Interviewer: What is the target?

Designer: A DoxX family membrane protein from a Chloroflexota bacterium, possibly just one domain of it. The site is a largely hydrophobic helical surface with several arginines along its edges.

Interviewer: The target's sequence is MALTQHLVVRTARLALAGVWLHQGLWAKILDRDPSHREIVGRLPGMSPGRARDVTIAIGVGEVAMAAWIVSGFKPRTCAAAQTALMAGFNAGALTFARDELTSPRRLLMRNAGITALAWLAAWR

The starting design, a 68-residue minibinder, is DEEKLDFLTIFLILVLITSKDKKEGRKKAEKIIKKFRKELEKYEKNGLITESEMELILSIMLFLVYFT

Structure prediction before any mutation:
């Protein structure tokens, strides 16, 4: 493996794992950013308790994504899964919780950047 | 060496996650990125990577600061 490719892949995987752990563990499971469960609370049929439970479940999935990224297993499938998750979160947030979004442009740019990193991590 | 690059990446992530004061967190992040760049410059000066390749790797670290 070329040294450049190795360094890019290694750095991208660590960066992505950090992003997904922050969103999953810190923000959602530990409830350090309540905006996430507030967005989930805007979905049809949600109560505050149910929104909290769903948010924790999403956070667990995001922690699992971080583990998957670090493992290096099936990196292209992993990148596709990350892309699909972010697309689903974006669609849900824009459809049901648009007024909760501080900056939709910043959200889309952040997700585009994470998507680019996911496919850099799958460079092989 | 690659282990130092990994350490700096992990340390940057921890600093960004745990900093309560956004301005103080960015100051710490800038110091970490300067050290990360210095390590990459060793590879570039030894001909192991090009300047463009160094900038690509560095942009990953900058993404963490800018969009987290």
């Amino acid at each position: 493996m070329a040294l450049t490719q190795h360094l890019v892949v290694r750095t991208a995987r660590l960066a992505l794992a950090g992003v997904w752990l922050h969103q999953g563990l810190w923000a959602k499971i530990l409830d350090r950013d309540p905006s996430h469960r507030e967005i989930v609370g805007r979905l049809p049929g949600m109560s505050p308790g149910r929104a909290r439970d769903v948010t924790i479940a999403i956070g667990v999935g995001e922690v699992a994504m971080a583990a998957w990224i670090v493992s290096g297993f099936k990196p292209r499938t992993c990148a596709a899964a990350q892309t699909a998750l972010m697309a689903g979160f974006n669609a849900g947030a824009l459809t049901f919780a648009r007024d909760e979004l501080t900056s939709p442009r910043r959200l889309l740019m952040r997700n585009a950047g994470i998507t680019a990193l996911a496919w850099l991590a799958a460079w092989r | 060496d690659e282990e130092k690059l990994d350490f700096l990446t992990i340390f940057l992530i921890l600093v960004l996650i745990t900093s309560k004061d956004k301005k103080e967190g960015r100051k710490k992040a800038e110091k970490i990125i300067k050290k990360f760049r210095k390590e990459l410059e060793k590879y570039e000066k030894n001909g192991l990577i090009t300047e463009s390749e160094m900038e690509l790797i560095l942009s990953i670290m900058l993404f963490l600061v800018y969009f987290t």

How do they meet?

Designer: Mainly through the binder's first and third helices, which lie against the target's stretch from Leu3 to Trp26 and a later helix running from Arg106. Every structure and every verdict on binding here comes from prediction, not measurement. Each mutant is compared with the parent, the best design so far.

Interviewer: Take I49F with F67Y. The binder's Ile49 touches the target's Leu3, and its Phe67 lies against Met109 and Arg110. Does the pair help or harm binding?

Designer: It harms predicted binding. The mutant has no reliable pose, so I can't describe new contacts. Both side chains grow and may crowd their surroundings, but either could be responsible.

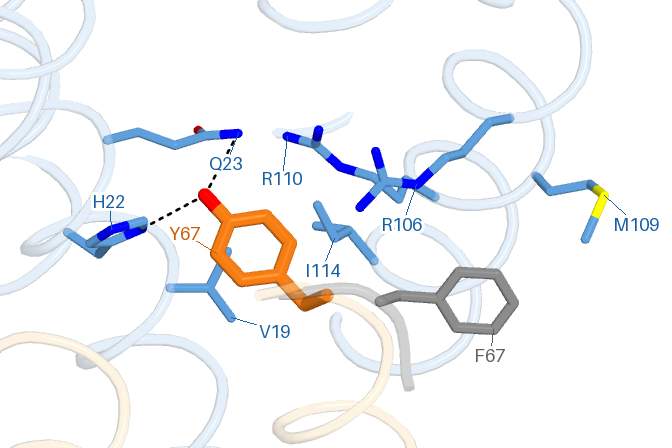
F67Y beside target residues including Arg106, Met109 and Arg110, with the old side chain gray, the new one orange and the target's residues blue. Throughout, dashed lines are the polar contacts of just the one model drawn; the text goes by what most predictions agree on, which may be fewer bonds.

Interviewer: The binder's Lys20, in a loop, has no consistent contact with the target. Would K20E leave binding unaffected?

Designer: Yes, essentially unaffected in the prediction. Glu20 only grazes the target's Arg32, apparently too loosely for the opposite charges to matter. The starting design remains the parent.

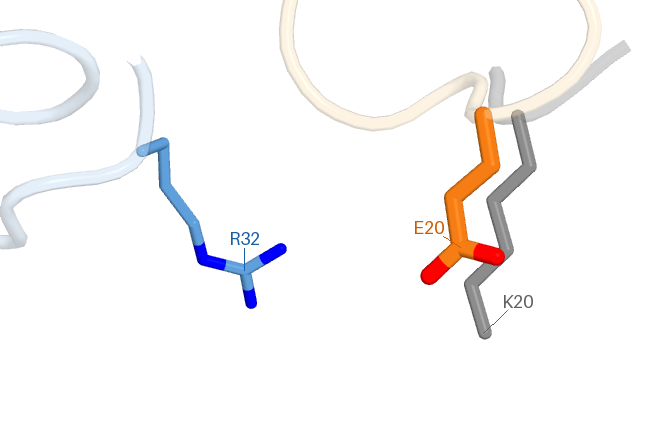
K20E with the target's Arg32.

Interviewer: Thr9, in the binder's first helix, touches the target's Leu14, and Ile57, in its third, touches Leu7 and Val8. Do T9I and I57L bring stronger binding?

Designer: Yes, stronger binding is predicted, and this becomes the parent. Both new residues keep the old contacts and also reach the target's Thr11. Elsewhere, the binder's Ile17 trades Trp26 for Leu21, its Ser19 and Lys22 engage Trp26, and its Ile49 and Ile60 let go of Leu3 and Ala12. Fuller nonpolar packing around Thr11 is a plausible reason, though I can't divide the credit.

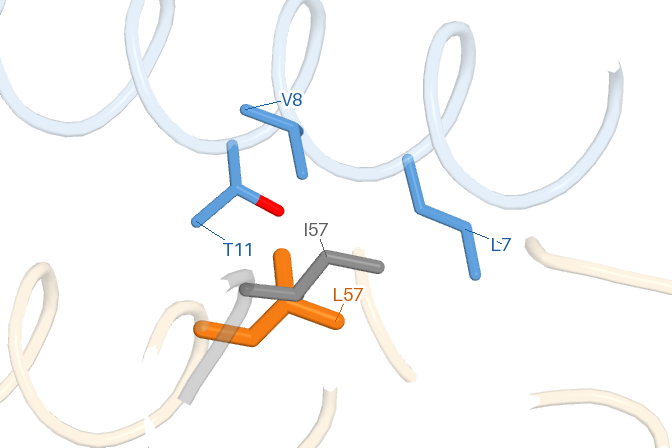
I57L with the target's Leu7, Val8 and Thr11.

Interviewer: The binder's Ser19 makes backbone hydrogen bonds with the target's Trp26 and Arg32, and its Leu56 touches Val8. If we make S19T and L56F, do we lose affinity?

Designer: No, we gain predicted affinity, and both mutations carry forward. Thr19 keeps only the bond to Trp26, while Phe56 spans Val8 and Leu120. The binder's Lys20 now rests against Arg32, and its Met61 against Thr11. The larger ring may help by bridging two target helices, but its effect isn't separated from the threonine's.

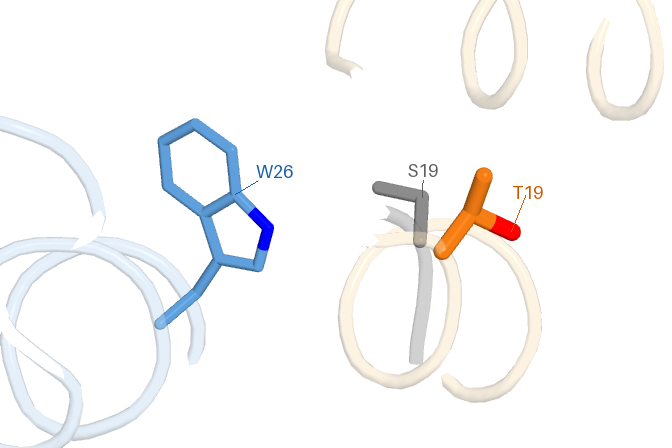
S19T with the target's Trp26.

Interviewer: The binder's last residue, Thr68, sits against the target's Val19 and His22. Can the T68S mutant out-bind the parent?

Designer: Yes, by a wide predicted margin, making it the new parent. Ser68 touches the same residues, while the binder's Phe63 gains Val19 and its Phe67 gains Arg106. Dropping a methyl group probably lets the end of the helix settle closer.

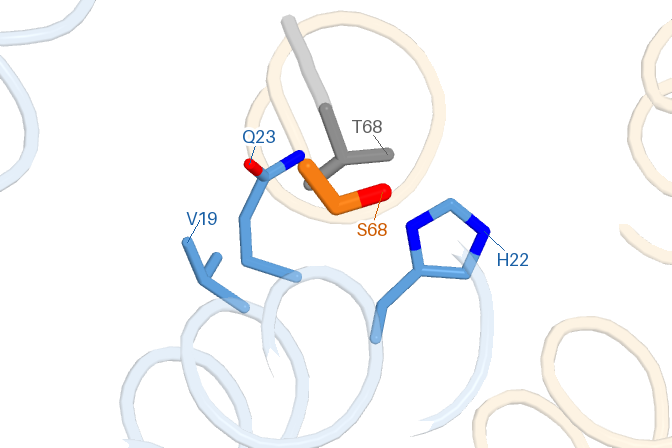
T68S with the target's Val19, His22 and Gln23.

Interviewer: Phe36, in the binder's second helix, just brushes the target's Thr11. Tell me plainly whether F36Y helps or harms.

Designer: It harms predicted binding badly, and no dependable pose emerges. So slight a contact doesn't explain that. Perhaps the added hydroxyl lands somewhere nonpolar with no hydrogen-bond partner.

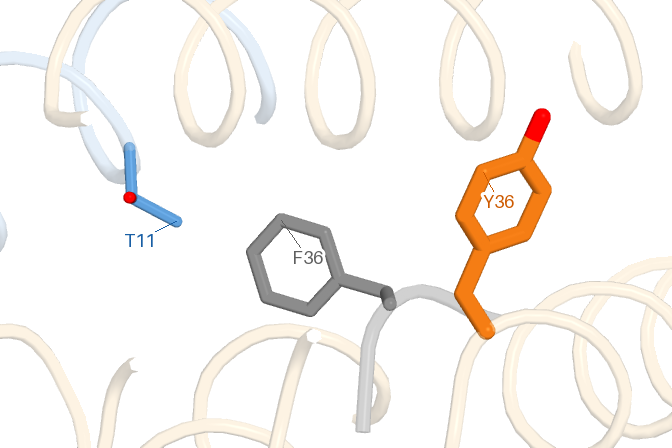
F36Y, laid onto the parent's pose, with the target's Thr11.

Interviewer: The binder's Lys20 now touches the target's Arg32, and its Tyr43 covers Leu3 and Leu7. Would K20E with Y43F leave binding unaffected?

Designer: No, predicted binding drops steeply, and the binder can't be placed with confidence. The mutant reverses a charge and removes a hydroxyl, and this result can't tell those effects apart.

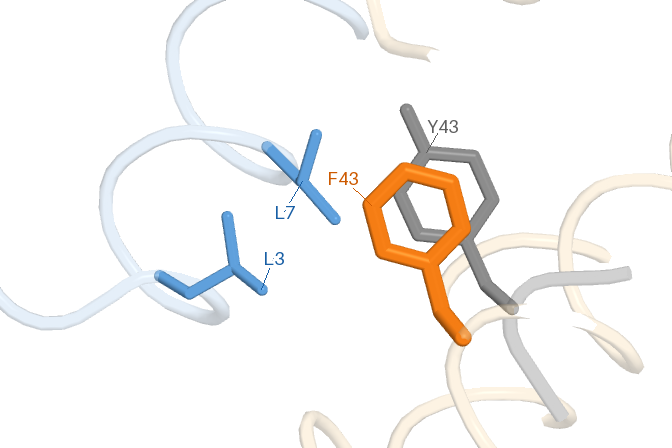
Y43F with the target's Leu3 and Leu7.

Interviewer: Now pair K20E, again at the Arg32 contact, with E53D. The binder's Glu53 touches and hydrogen-bonds to the target's Thr4. Is binding stronger?

Designer: No, it weakens greatly in the model. Asp53 retains both interactions with Thr4, but Glu20 finds no lasting partner. The binder's Thr19 loses its bond to Trp26, its Ile17 moves from Leu21 and Leu25 to Trp26, and its Ile49 regains Leu3. The loop region seems to slip, though either mutation could contribute to the loss.

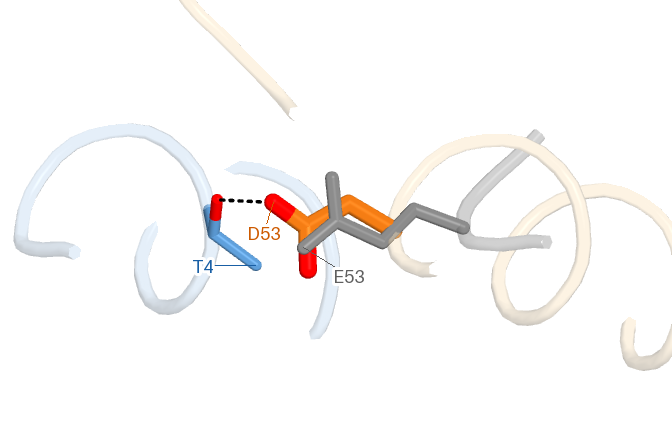
E53D with the target's Thr4.

Interviewer: The binder's Leu5 grazes the target's Leu7, while its Phe63 nestles among Val19, Arg110, Gly113, Ile114 and Leu117. Do L5I and F63L cost affinity?

Designer: Yes, predicted affinity falls sharply. Ile5 still grazes Leu7, but Leu63 reaches only Leu117. The binder's Asp6 also loses Leu14, and its Ile17 loses Leu25. I suspect leucine can't fill the hollow that the ring occupies over Gly113, although F63L isn't isolated here.

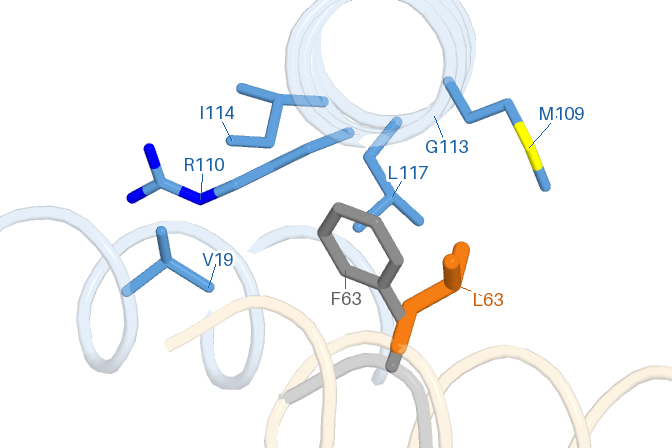
F63L with target residues including Val19, Gly113, Ile114 and Leu117.

Interviewer: The binder's Phe67 lies against the target's Arg106, Met109 and Arg110, and its Lys20 against Arg32. Can a mutant with K20Q and F67E beat the parent?

Designer: No, it's predicted to fall far short, with no trustworthy pose. An acid near arginines sounds attractive, but their long side chains also offer packing surface, which a ring probably uses better. The lost lysine may matter too.

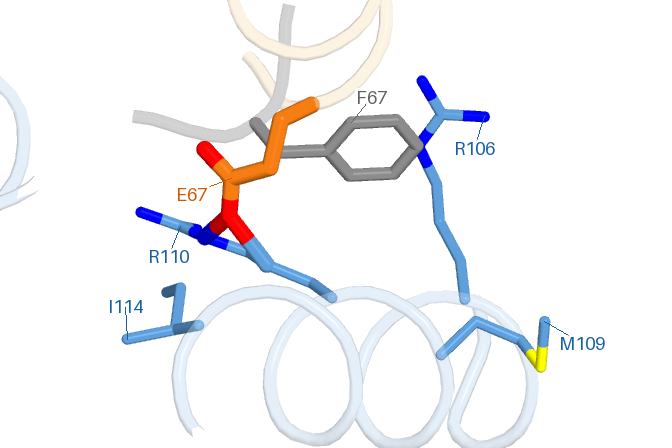
F67E with the target's Arg106, Met109, Arg110 and Ile114.

Interviewer: The binder's Ile17 touches the target's Leu21, His22 and Leu25, and its loop residue Leu48 touches Leu3. Do I17V and L48K help or harm?

Designer: Together they do great harm to predicted binding. Val17 keeps the leucines but loses His22, and Lys48 still meets Leu3. Either the shorter side chain or the charge beside a hydrophobic residue could be the cause.

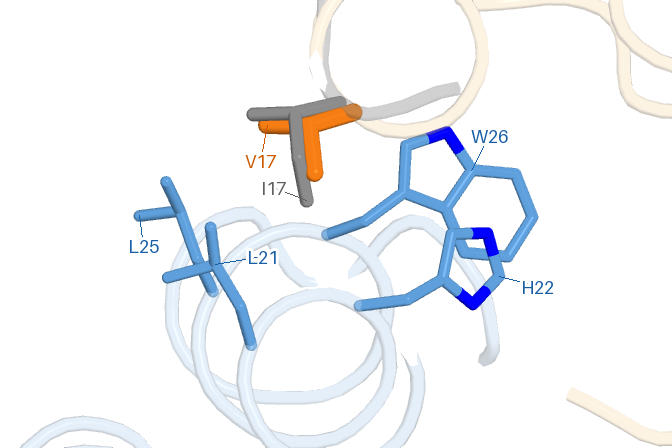
I17V with the target's Leu21, His22, Leu25 and Trp26.

Interviewer: Would E53D alone, at the hydrogen bond to the target's Thr4, leave binding unaffected?

Designer: No, computed binding drops a long way. Asp53 still touches and hydrogen-bonds to Thr4, so the contacts don't explain it. The shorter side chain may hold that bond in a poorer geometry.

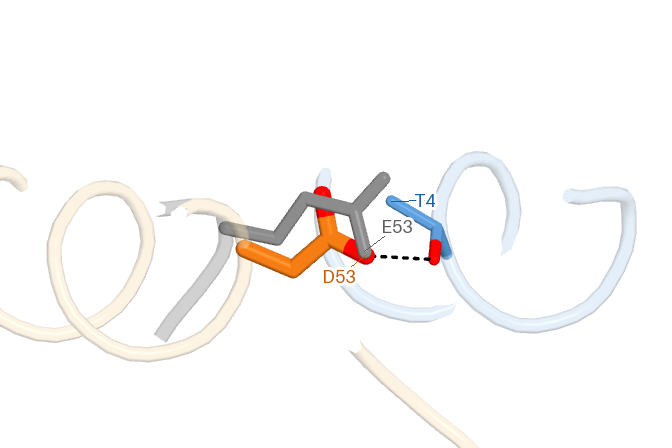
E53D on its own, with the target's Thr4.

Interviewer: The binder's Ile13 sits over the target's Gly18, and its Phe67 over Arg106, Met109 and Arg110. Do I13V and F67D strengthen binding?

Designer: No, predicted binding weakens. Val13 still covers Gly18, but Asp67 holds only Arg110. The binder's Phe63 loses Arg110, and its Ser68 loses Val19. The end of the helix seems to loosen without the ring, though the valine may share the blame.

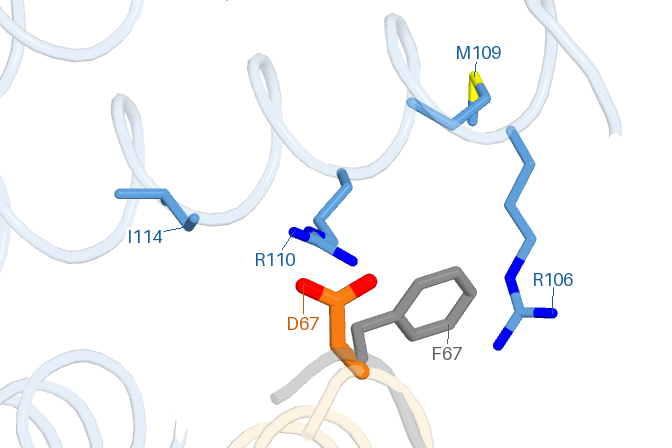
F67D with the target's Arg106, Met109, Arg110 and Ile114.

Interviewer: If we make only I17V, where the isoleucine meets the target's Leu21, His22 and Leu25, do we lose affinity?

Designer: No, predicted affinity is kept, and the parent stays. Val17 gives up His22 but holds both leucines, which appears sufficient. That points to L48K, alone or in combination, as the trouble in the earlier pair.

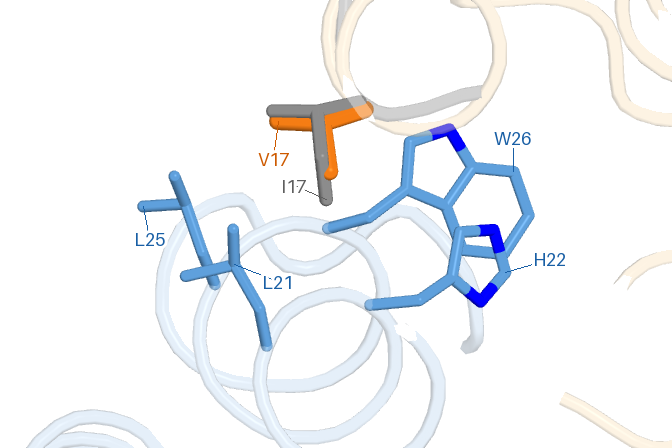
I17V on its own, with the target's Leu21, His22, Leu25 and Trp26.

Interviewer: Can K20E by itself, replacing the lysine that touches the target's Arg32, out-bind this parent?

Designer: No, it falls far short in the prediction. Glu20 forms no steady contact, let alone a salt bridge. Again the binder's Thr19 loses its bond to Trp26, and its Ile17 shifts from Leu21 and Leu25 to Trp26. The same mutation is neutral in the starting design, where Lys20 has no regular partner, so the lysine probably matters only once the loop is seated against the target.

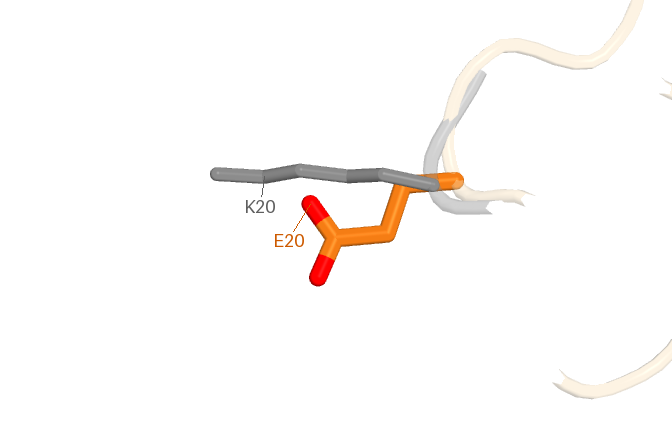
K20E, with the parent laid onto the mutant's pose and no target residue near enough to draw.

Interviewer: The binder's Ile9 touches the target's Thr11 and Leu14, and its Ile13 covers Gly18. Do I9E and I13L help or harm?

Designer: They harm predicted binding severely, leaving no convincing pose. Burying a glutamate against Leu14 would be costly, which makes it the likelier cause, but leucine's different shape could also fit poorly over Gly18.

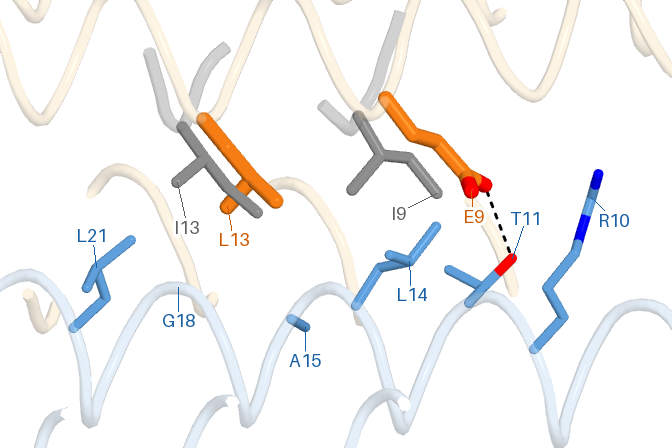
I9E and I13L with target residues including Thr11, Leu14 and Gly18.

Interviewer: The binder's Leu48 touches the target's Leu3, and its Phe56 spans Val8 and Leu120. Would L48W with F56Q leave binding unaffected?

Designer: No, a large drop is predicted. Trp48 leaves Leu3 and only skims Thr4, while Gln56 keeps just Val8. The binder's Tyr43 also loses Leu3, its Glu2 loses a hydrogen bond to His6, and its Asp6 loses Leu14. Gains at the target's Leu7, Arg10 and Ala12 don't compensate. Uncovering Leu3 and Leu120 is the likely cost, but I can't apportion it.

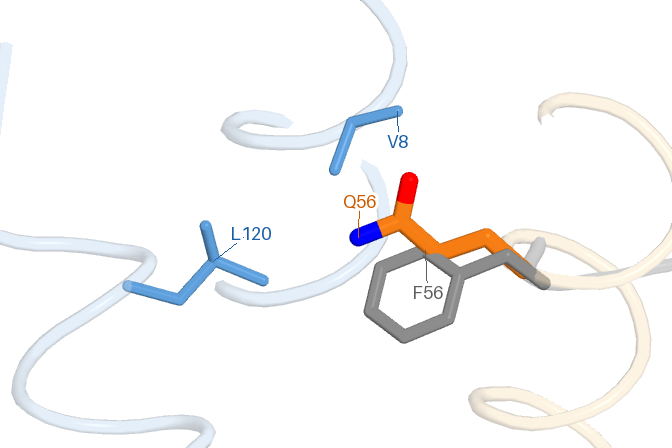
F56Q with the target's Val8 and Leu120.

Interviewer: Which design comes out best overall?

Designer: The one carrying T9I, S19T, L56F, I57L and T68S. It is predicted to bind far better than the start, with a confidently modelled interface. Its sequence is DEEKLDFLIIFLILVLITTKDKKEGRKKAEKIIKKFRKELEKYEKNGLITESEMEFLLSIMLFLVYFS

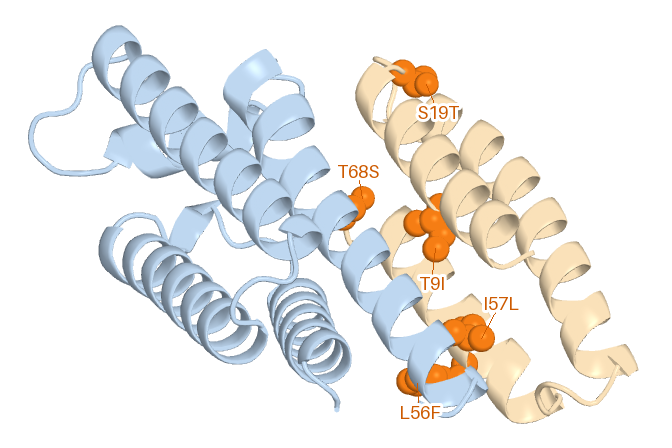
The whole final complex, with the target pale blue, the binder pale orange and the side chains that differ from the start as orange spheres.

Interviewer: So what does this target want from a binder?

Designer: The predictions favor a continuous hydrophobic face. On the binder, that means Ile9 and Leu57 around the target's Thr11, Ile13 over Gly18, isoleucine or valine at 17, and Tyr43 and Leu48 against Leu3. They favor phenylalanine at 56 to reach Leu120, at 63 over Gly113, and at 67 along Arg106, Met109 and Arg110, though those preferences rest on paired mutations.

At the edges, the binder's Glu2 hydrogen-bonds to His6 and its Asp6 forms a salt bridge with Arg10. Single mutations favor a small serine at 68, the full length of Glu53 at Thr4, and Lys20 once the loop meets Trp26 and Arg32.

The predictions argue against tyrosine at 36, charged or polar residues in the hydrophobic contacts, and adding an acid merely because a target arginine is nearby.